Researcher: The target is small ribosomal subunit protein uS7 from Aliivibrio fischeri: MPRRRVIGQRKILPDPKFKSELLAKFVNIVMVDGKKSTAEKIVYGALDLMAEKSGKDHLAVFEEALENVRPAVEVKSRRVGGSTYQVPVEVRPVRRNALAMRWMVEAARKRGEKSMAQRLANEMLDASENKGTAVKKREDVHRMADANKAFAHYRW

The starting minibinder is: SERARREFLRALRRVERTRRAFRAALRRYLEKMRAEGESEEFVAQVARNARNKFEVGAREYLEEVARRVAQ

Predicted starting complex, target first:
Amino acid sequence: MPRRRVIGQRKILPDPKFKSELLAKFVNIVMVDGKKSTAEKIVYGALDLMAEKSGKDHLAVFEEALENVRPAVEVKSRRVGGSTYQVPVEVRPVRRNALAMRWMVEAARKRGEKSMAQRLANEMLDASENKGTAVKKREDVHRMADANKAFAHYRW
Amino acid sequence: SERARREFLRALRRVERTRRAFRAALRRYLEKMRAEGESEEFVAQVARNARNKFEVGAREYLEEVARRVAQ
Repeated sequence: MPRRRVIGQRKILPDPKFKSELLAKFVNIVMVDGKKSTAEKIVYGALDLMAEKSGKDHLAVFEEALENVRPAVEVKSRRVGGSTYQVPVEVRPVRRNALAMRWMVEAARKRGEKSMAQRLANEMLDASENKGTAVKKREDVHRMADANKAFAHYRW
Repeated sequence: SERARREFLRALRRVERTRRAFRAALRRYLEKMRAEGESEEFVAQVARNARNKFEVGAREYLEEVARRVAQ
């Protein structure tokens, strides 16, 4: 098939329920072993739980949570003369989303709630209030960067 | 030459003064992290990274001085 006939083939299709490209990307990060319908059930269940607990729109808590987890900076290894240290670098917008989503899923998986939908919901509710393990991860990354900035004037 | 040696020795002393100030500032920063409840593992990671970066910068400075005084 000619490429011009397959419009959008290289784009992330919006999720089928809320028509959100951002949510579709999140489903892909939650997905295990290519089981997209299972991941969708988990994510939509988490959104329902968050809307119920917060009284907000289904996507409101999700978007607020991701905003609070998105890093402005990440660390990158620099090697000079056999020494290695981490330096902060600005994070490109697409990578900011991917990092925030990854950290959110990783944090949720470490929680003790009975189902993954409950784990994601509670982690995202915490993150929307600038709390929780995913936000802590972003804070740790930024604290490393701040430490580098705090000592940058020790030079000649 | 003796001039070049004296200039390099002055640079070494400047690095040592700067290292002392850096160590004091780093110690205060790490104690603040502990007071804020950061784990000792994370505190150690920040300390190692800051020290490694400082020593790379110090070495680069002394290499630059050495190159300059050799001309």

Modeller: All structures and binding effects discussed here are predictions, not measurements.

Researcher: What does Ala21→Glu/Arg59→His do to the starting binder?

Modeller: The pair is predicted to be neutral, so the start remains the running best. Binder Ala21 rests against target Tyr154, which Glu21 only grazes. Binder Arg59 hydrogen-bonds to the backbone of target Val80, whereas His59 finds no lasting partner. Neither original contact appears essential.

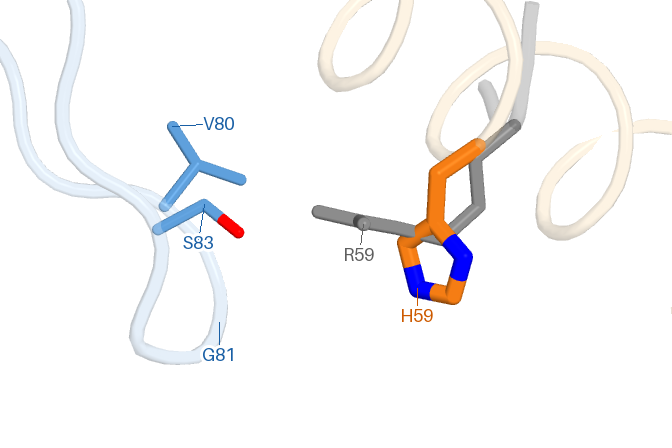
Arg59→His near target Val80, Gly81 and Ser83, with the old side chain gray, the new one orange and target residues blue. Dashes in these pictures mark polar contacts in a single prediction; the text follows the consensus of the predictions, so the two can differ.

Researcher: What about Arg14→Ser/Leu26→Tyr, in the binder's first helix?

Modeller: Predicted binding is slightly weaker, and neither is kept. The short serine gives up most of arginine's contact with target Trp156. Binder Tyr26 meets target Phe151 as leucine does, but binder Phe22 loses touch with that ring. Either substitution could account for the small cost.

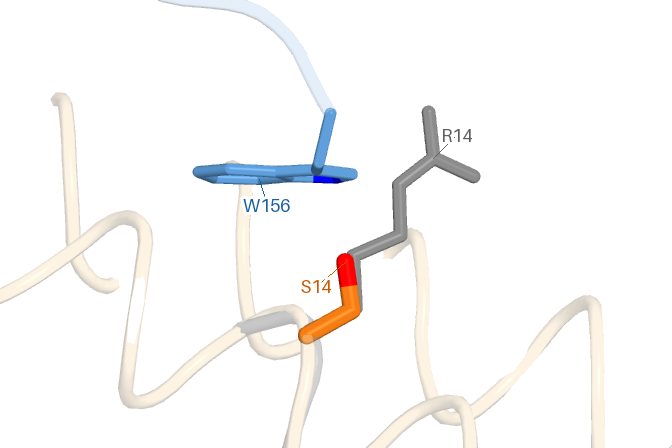
Arg14→Ser beside target Trp156, with the old binder superimposed on the new pose.

Researcher: How does Ala21→Phe/Phe22→Val fare?

Modeller: It is inferior by the score and is dropped. In the running best, both positions touch target Tyr154, and binder Phe22 also reaches target Phe151. Moving the bulk may spoil that fit, but the candidate's placement is too uncertain to tell.

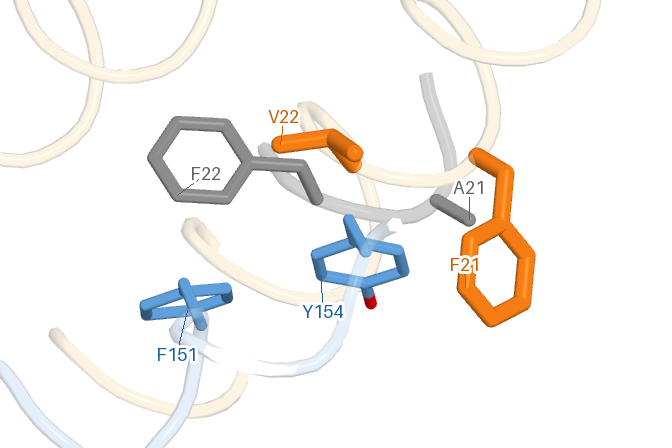
Ala21→Phe/Phe22→Val with target Phe151 and Tyr154.

Researcher: And Gly57→Met/Arg59→His, in the second helix?

Modeller: Predicted binding is about the same, so the running best stands. Binder Gly57 only brushes target Trp156, while Met57 lies against target Tyr154. However, binder Ala25 loses target Phe151 and Tyr154, and His59 again lacks the bond to target Val80. The gains and losses may cancel.

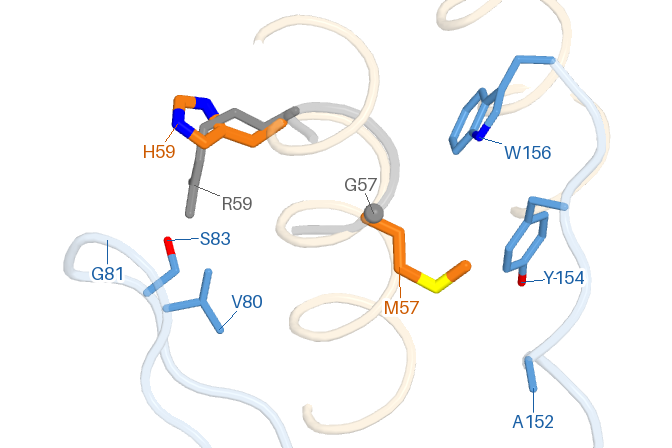
Gly57→Met/Arg59→His with target Val80, Tyr154, Trp156 and nearby residues.

Researcher: What happens with Leu26→Met/Asn49→Thr?

Modeller: Predicted binding is stronger, and this candidate becomes the running best. In the binder's first helix, Met26 keeps leucine's contact with target Phe151. In the second, Thr49 retains target Met144 but gives up asparagine's contacts with target Tyr85 and Gln86, including a backbone hydrogen bond. Flexible methionine may fit the ring better, but the contacts do not explain the gain, and neither substitution can take sole credit.

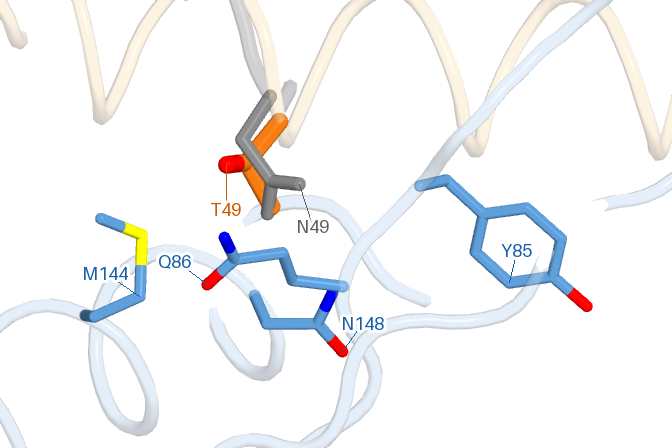
Asn49→Thr among target Tyr85, Gln86, Met144 and Asn148.

Researcher: With Met26 and Thr49 carried forward, what does Phe42→Asn/Arg59→Glu do?

Modeller: It is predicted to be neutral and is not adopted. Binder Phe42, in the second helix, lies against target Asp140 and Arg143; Asn42 keeps the arginine contact and adds a hydrogen bond to it. Binder Glu59 touches target Val80, which Arg59 now hardly reaches. These gains may offset the loss of salt bridges from binder Glu36 to target Arg143 and from binder Glu38 to target Lys136.

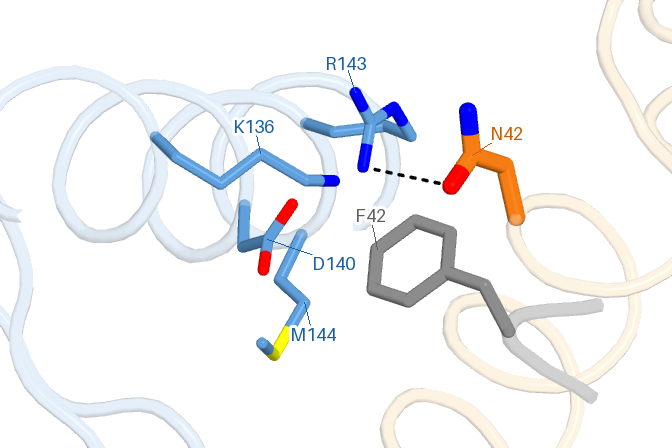
Phe42→Asn with target Lys136, Asp140, Arg143 and Met144.

Researcher: How about Gln45→Tyr/Thr49→Tyr/Ala58→Met, all in the second helix?

Modeller: Predicted binding is far weaker, so none is retained. Binder positions 45 and 58 still touch target Met144 and Trp156, respectively. Binder Tyr49 leaves Met144 and hydrogen-bonds to target Asn148 and the Gln86 backbone, while the salt bridges of binder Glu36 and Glu38 disappear. Three larger side chains may be hard to accommodate together, despite the new bonds.

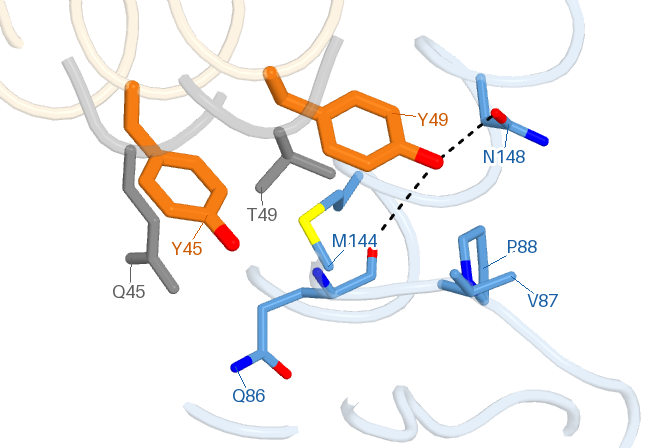
Gln45→Tyr/Thr49→Tyr with target Gln86, Val87, Pro88, Met144 and Asn148.

Researcher: What comes of Phe22→Met/Thr49→Asn?

Modeller: The pair is predicted to be deleterious and is set aside. Binder Met22 keeps target Tyr154 but lacks phenylalanine's contact with target Phe151. Binder Asn49 trades target Met144 for Tyr85, Gln86 and Asn148, hydrogen-bonding to the latter two. Elsewhere, binder Thr18 loses its hydrogen bond to target Trp156, and the same salt bridges break. Those losses may outweigh the gains.

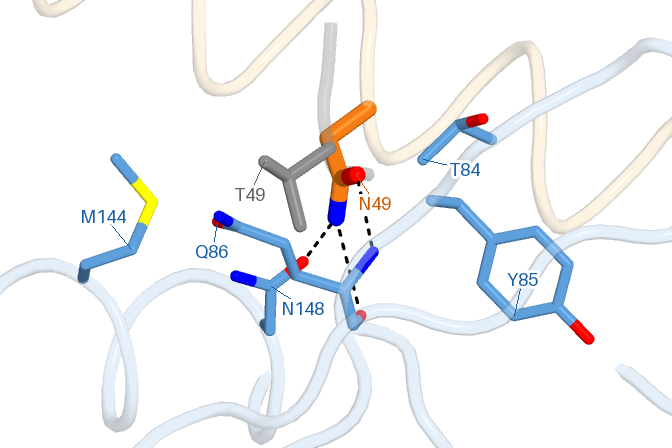
Thr49→Asn with target Thr84, Tyr85, Gln86, Met144 and Asn148.

Researcher: And Gln45→Tyr/Asn52→Leu?

Modeller: This candidate is inferior by the score, leaving the running best unchanged. Binder Tyr45 keeps target Met144 and adds a hydrogen bond to target Gln86, while binder Leu52 sits against target Tyr85 as asparagine does. The salt bridges vanish again, but they also do so in a neutral candidate, so that is an incomplete explanation. Both Tyr45 candidates fall behind, which casts suspicion on that ring without isolating it.

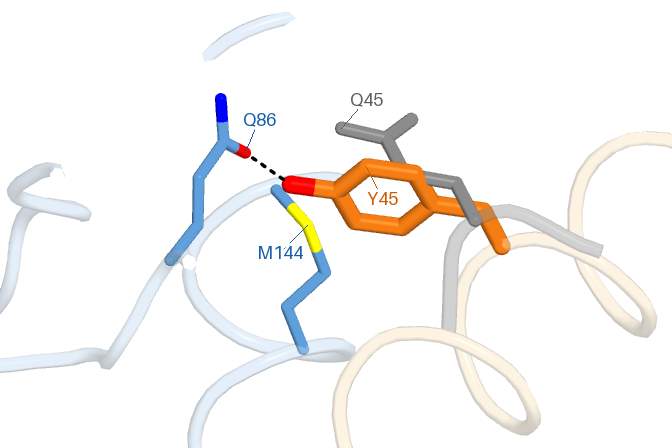
Gln45→Tyr beside target Gln86 and Met144.

Researcher: What is the effect of Val15→Leu/Phe22→Tyr/Tyr29→Phe?

Modeller: It is predicted to be strongly deleterious and is discarded. In the running best, these first-helix residues cover target Ala147, Phe151, Tyr154 and Trp156. No reliable arrangement emerges for the candidate, so its contacts are unknown. The substitutions look conservative, but this largely aromatic surface may be sensitive to an extra carbon or to adding or removing a hydroxyl.

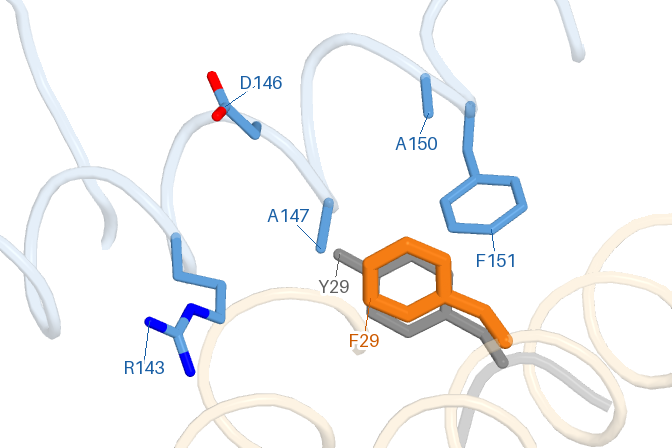
Tyr29→Phe with target Arg143, Asp146, Ala147, Ala150 and Phe151.

Researcher: How does Val15→Trp/Glu36→Tyr compare?

Modeller: It is far inferior by the score, and neither substitution stays. Binder Val15 normally touches target Trp156, and binder Glu36 pairs with target Arg143. Tryptophan may crowd the first site, and tyrosine removes the charge at the second, although this complex is also too uncertain to show new contacts.

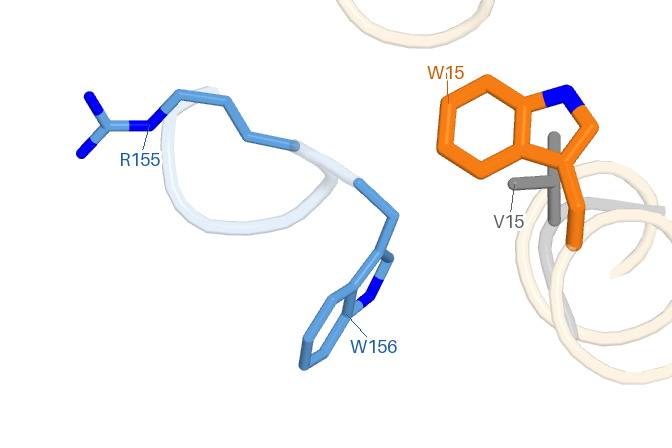
Val15→Trp near target Arg155 and Trp156.

Researcher: What about Gln45→Glu/Ala50→Met?

Modeller: The pair is predicted to be beneficial, and both join the running best. Binder Glu45 keeps glutamine's contact with target Met144. Where binder Ala50 touches only target Phe151, Met50 also reaches Ala147 and Asn148 on the target helix. Binder Tyr29 gains a hydrogen bond to that alanine's backbone. Methionine plausibly fills spare room, though the glutamate may contribute too.

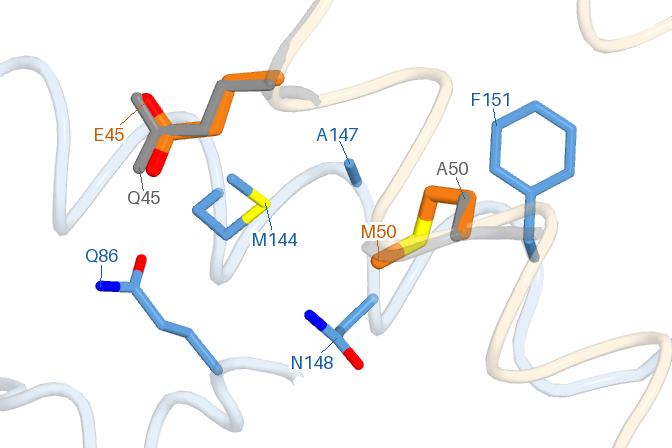
Gln45→Glu/Ala50→Met with target Gln86, Met144, Ala147, Asn148 and Phe151.

Researcher: On that background, what does Phe22→Met/Thr49→Asn/Tyr61→His do?

Modeller: It is superior by the score, so all three carry forward. Binder Met22 again keeps target Tyr154 and loses Phe151, while binder His61 replaces tyrosine against target Trp156. Binder Asn49 reaches target Tyr85 and bonds to the Gln86 backbone, this time without leaving Met144. Binder Glu60 also gains a salt bridge to target Arg78. The first two substitutions are predicted to be deleterious on the earlier background, so the reversal could reflect His61, the presence of Glu45 and Met50, or both.

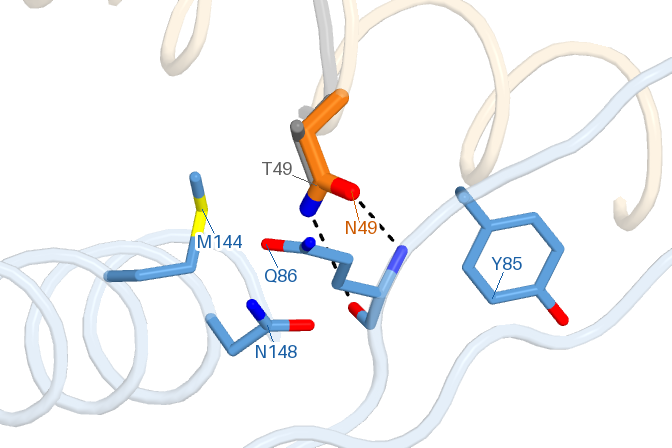
Thr49→Asn among target Tyr85, Gln86, Met144 and Asn148.

Researcher: And Met22→Phe/Met50→Gln?

Modeller: Predicted binding is weaker, so both methionines stay. Both new side chains keep the old partners and add target Phe151, and binder Gln50 hydrogen-bonds to target Asn148. However, binder Thr18, Ala25 and Met33 lose contact with target Tyr154, Phe151 and Arg143, respectively. Burying a polar amide may cost more than its bond repays, though its effect cannot be separated from that of Phe22.

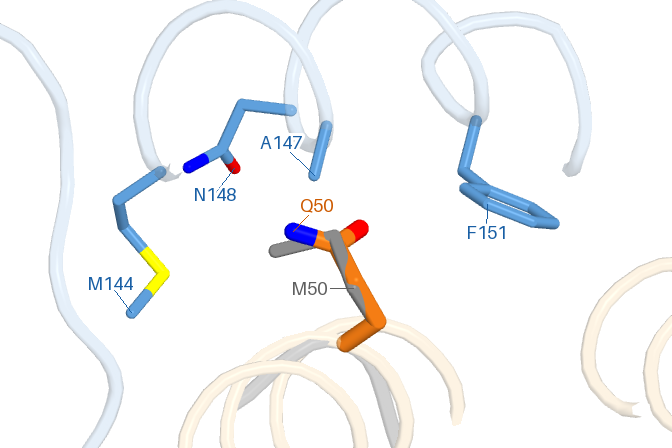
Met50→Gln with target Met144, Ala147, Asn148 and Phe151.

Researcher: Which design is best overall?

Modeller: The one carrying Phe22→Met/Leu26→Met/Gln45→Glu/Ala50→Met/Tyr61→His, with Asn49 restored. Its predicted binding is far stronger than the start's, and its interface is modelled with confidence.

Its sequence is: SERARREFLRALRRVERTRRAMRAAMRRYLEKMRAEGESEEFVAEVARNMRNKFEVGAREHLEEVARRVAQ

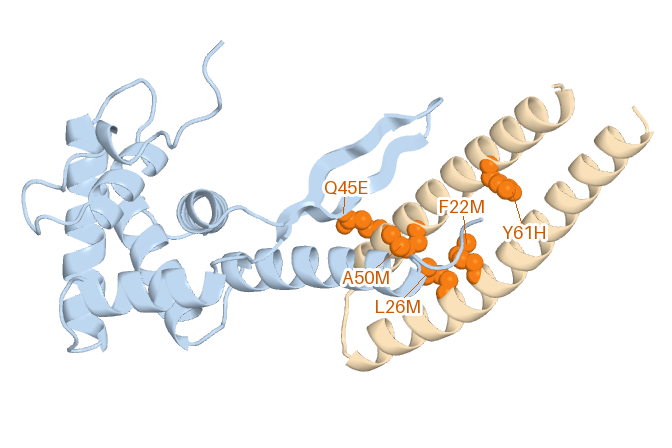
The whole final complex, with the target pale blue, the binder pale orange and side chains that differ from the start as orange spheres.

Researcher: What does this target want from a binder?

Modeller: The predictions favor close, largely nonpolar coverage of target Phe151, Tyr154 and Trp156. Binder Met22, Ala25, Met26, Tyr29 and Phe54 cover the first two rings. Binder Arg14, Val15, Phe54, Ala58 and His61 surround the tryptophan, with Thr18 supplying a hydrogen bond.

Along the target helix, they favor a flexible hydrophobic residue at binder position 50, with binder Glu45 and Val46 against target Met144. Binder position 49 suits a small polar side chain, threonine or asparagine depending on context. At the edges, binder Glu36, Glu38 and Glu60 complement target Lys136, Arg143 and Arg78.

They disfavor combinations that enlarge binder Val15, put tyrosine at 45, shift bulk from 22 to 21, or place glutamine at 50. Because every candidate changes several residues, these preferences apply most safely to combinations, and an added hydrogen bond alone is a poor guide to stronger predicted binding.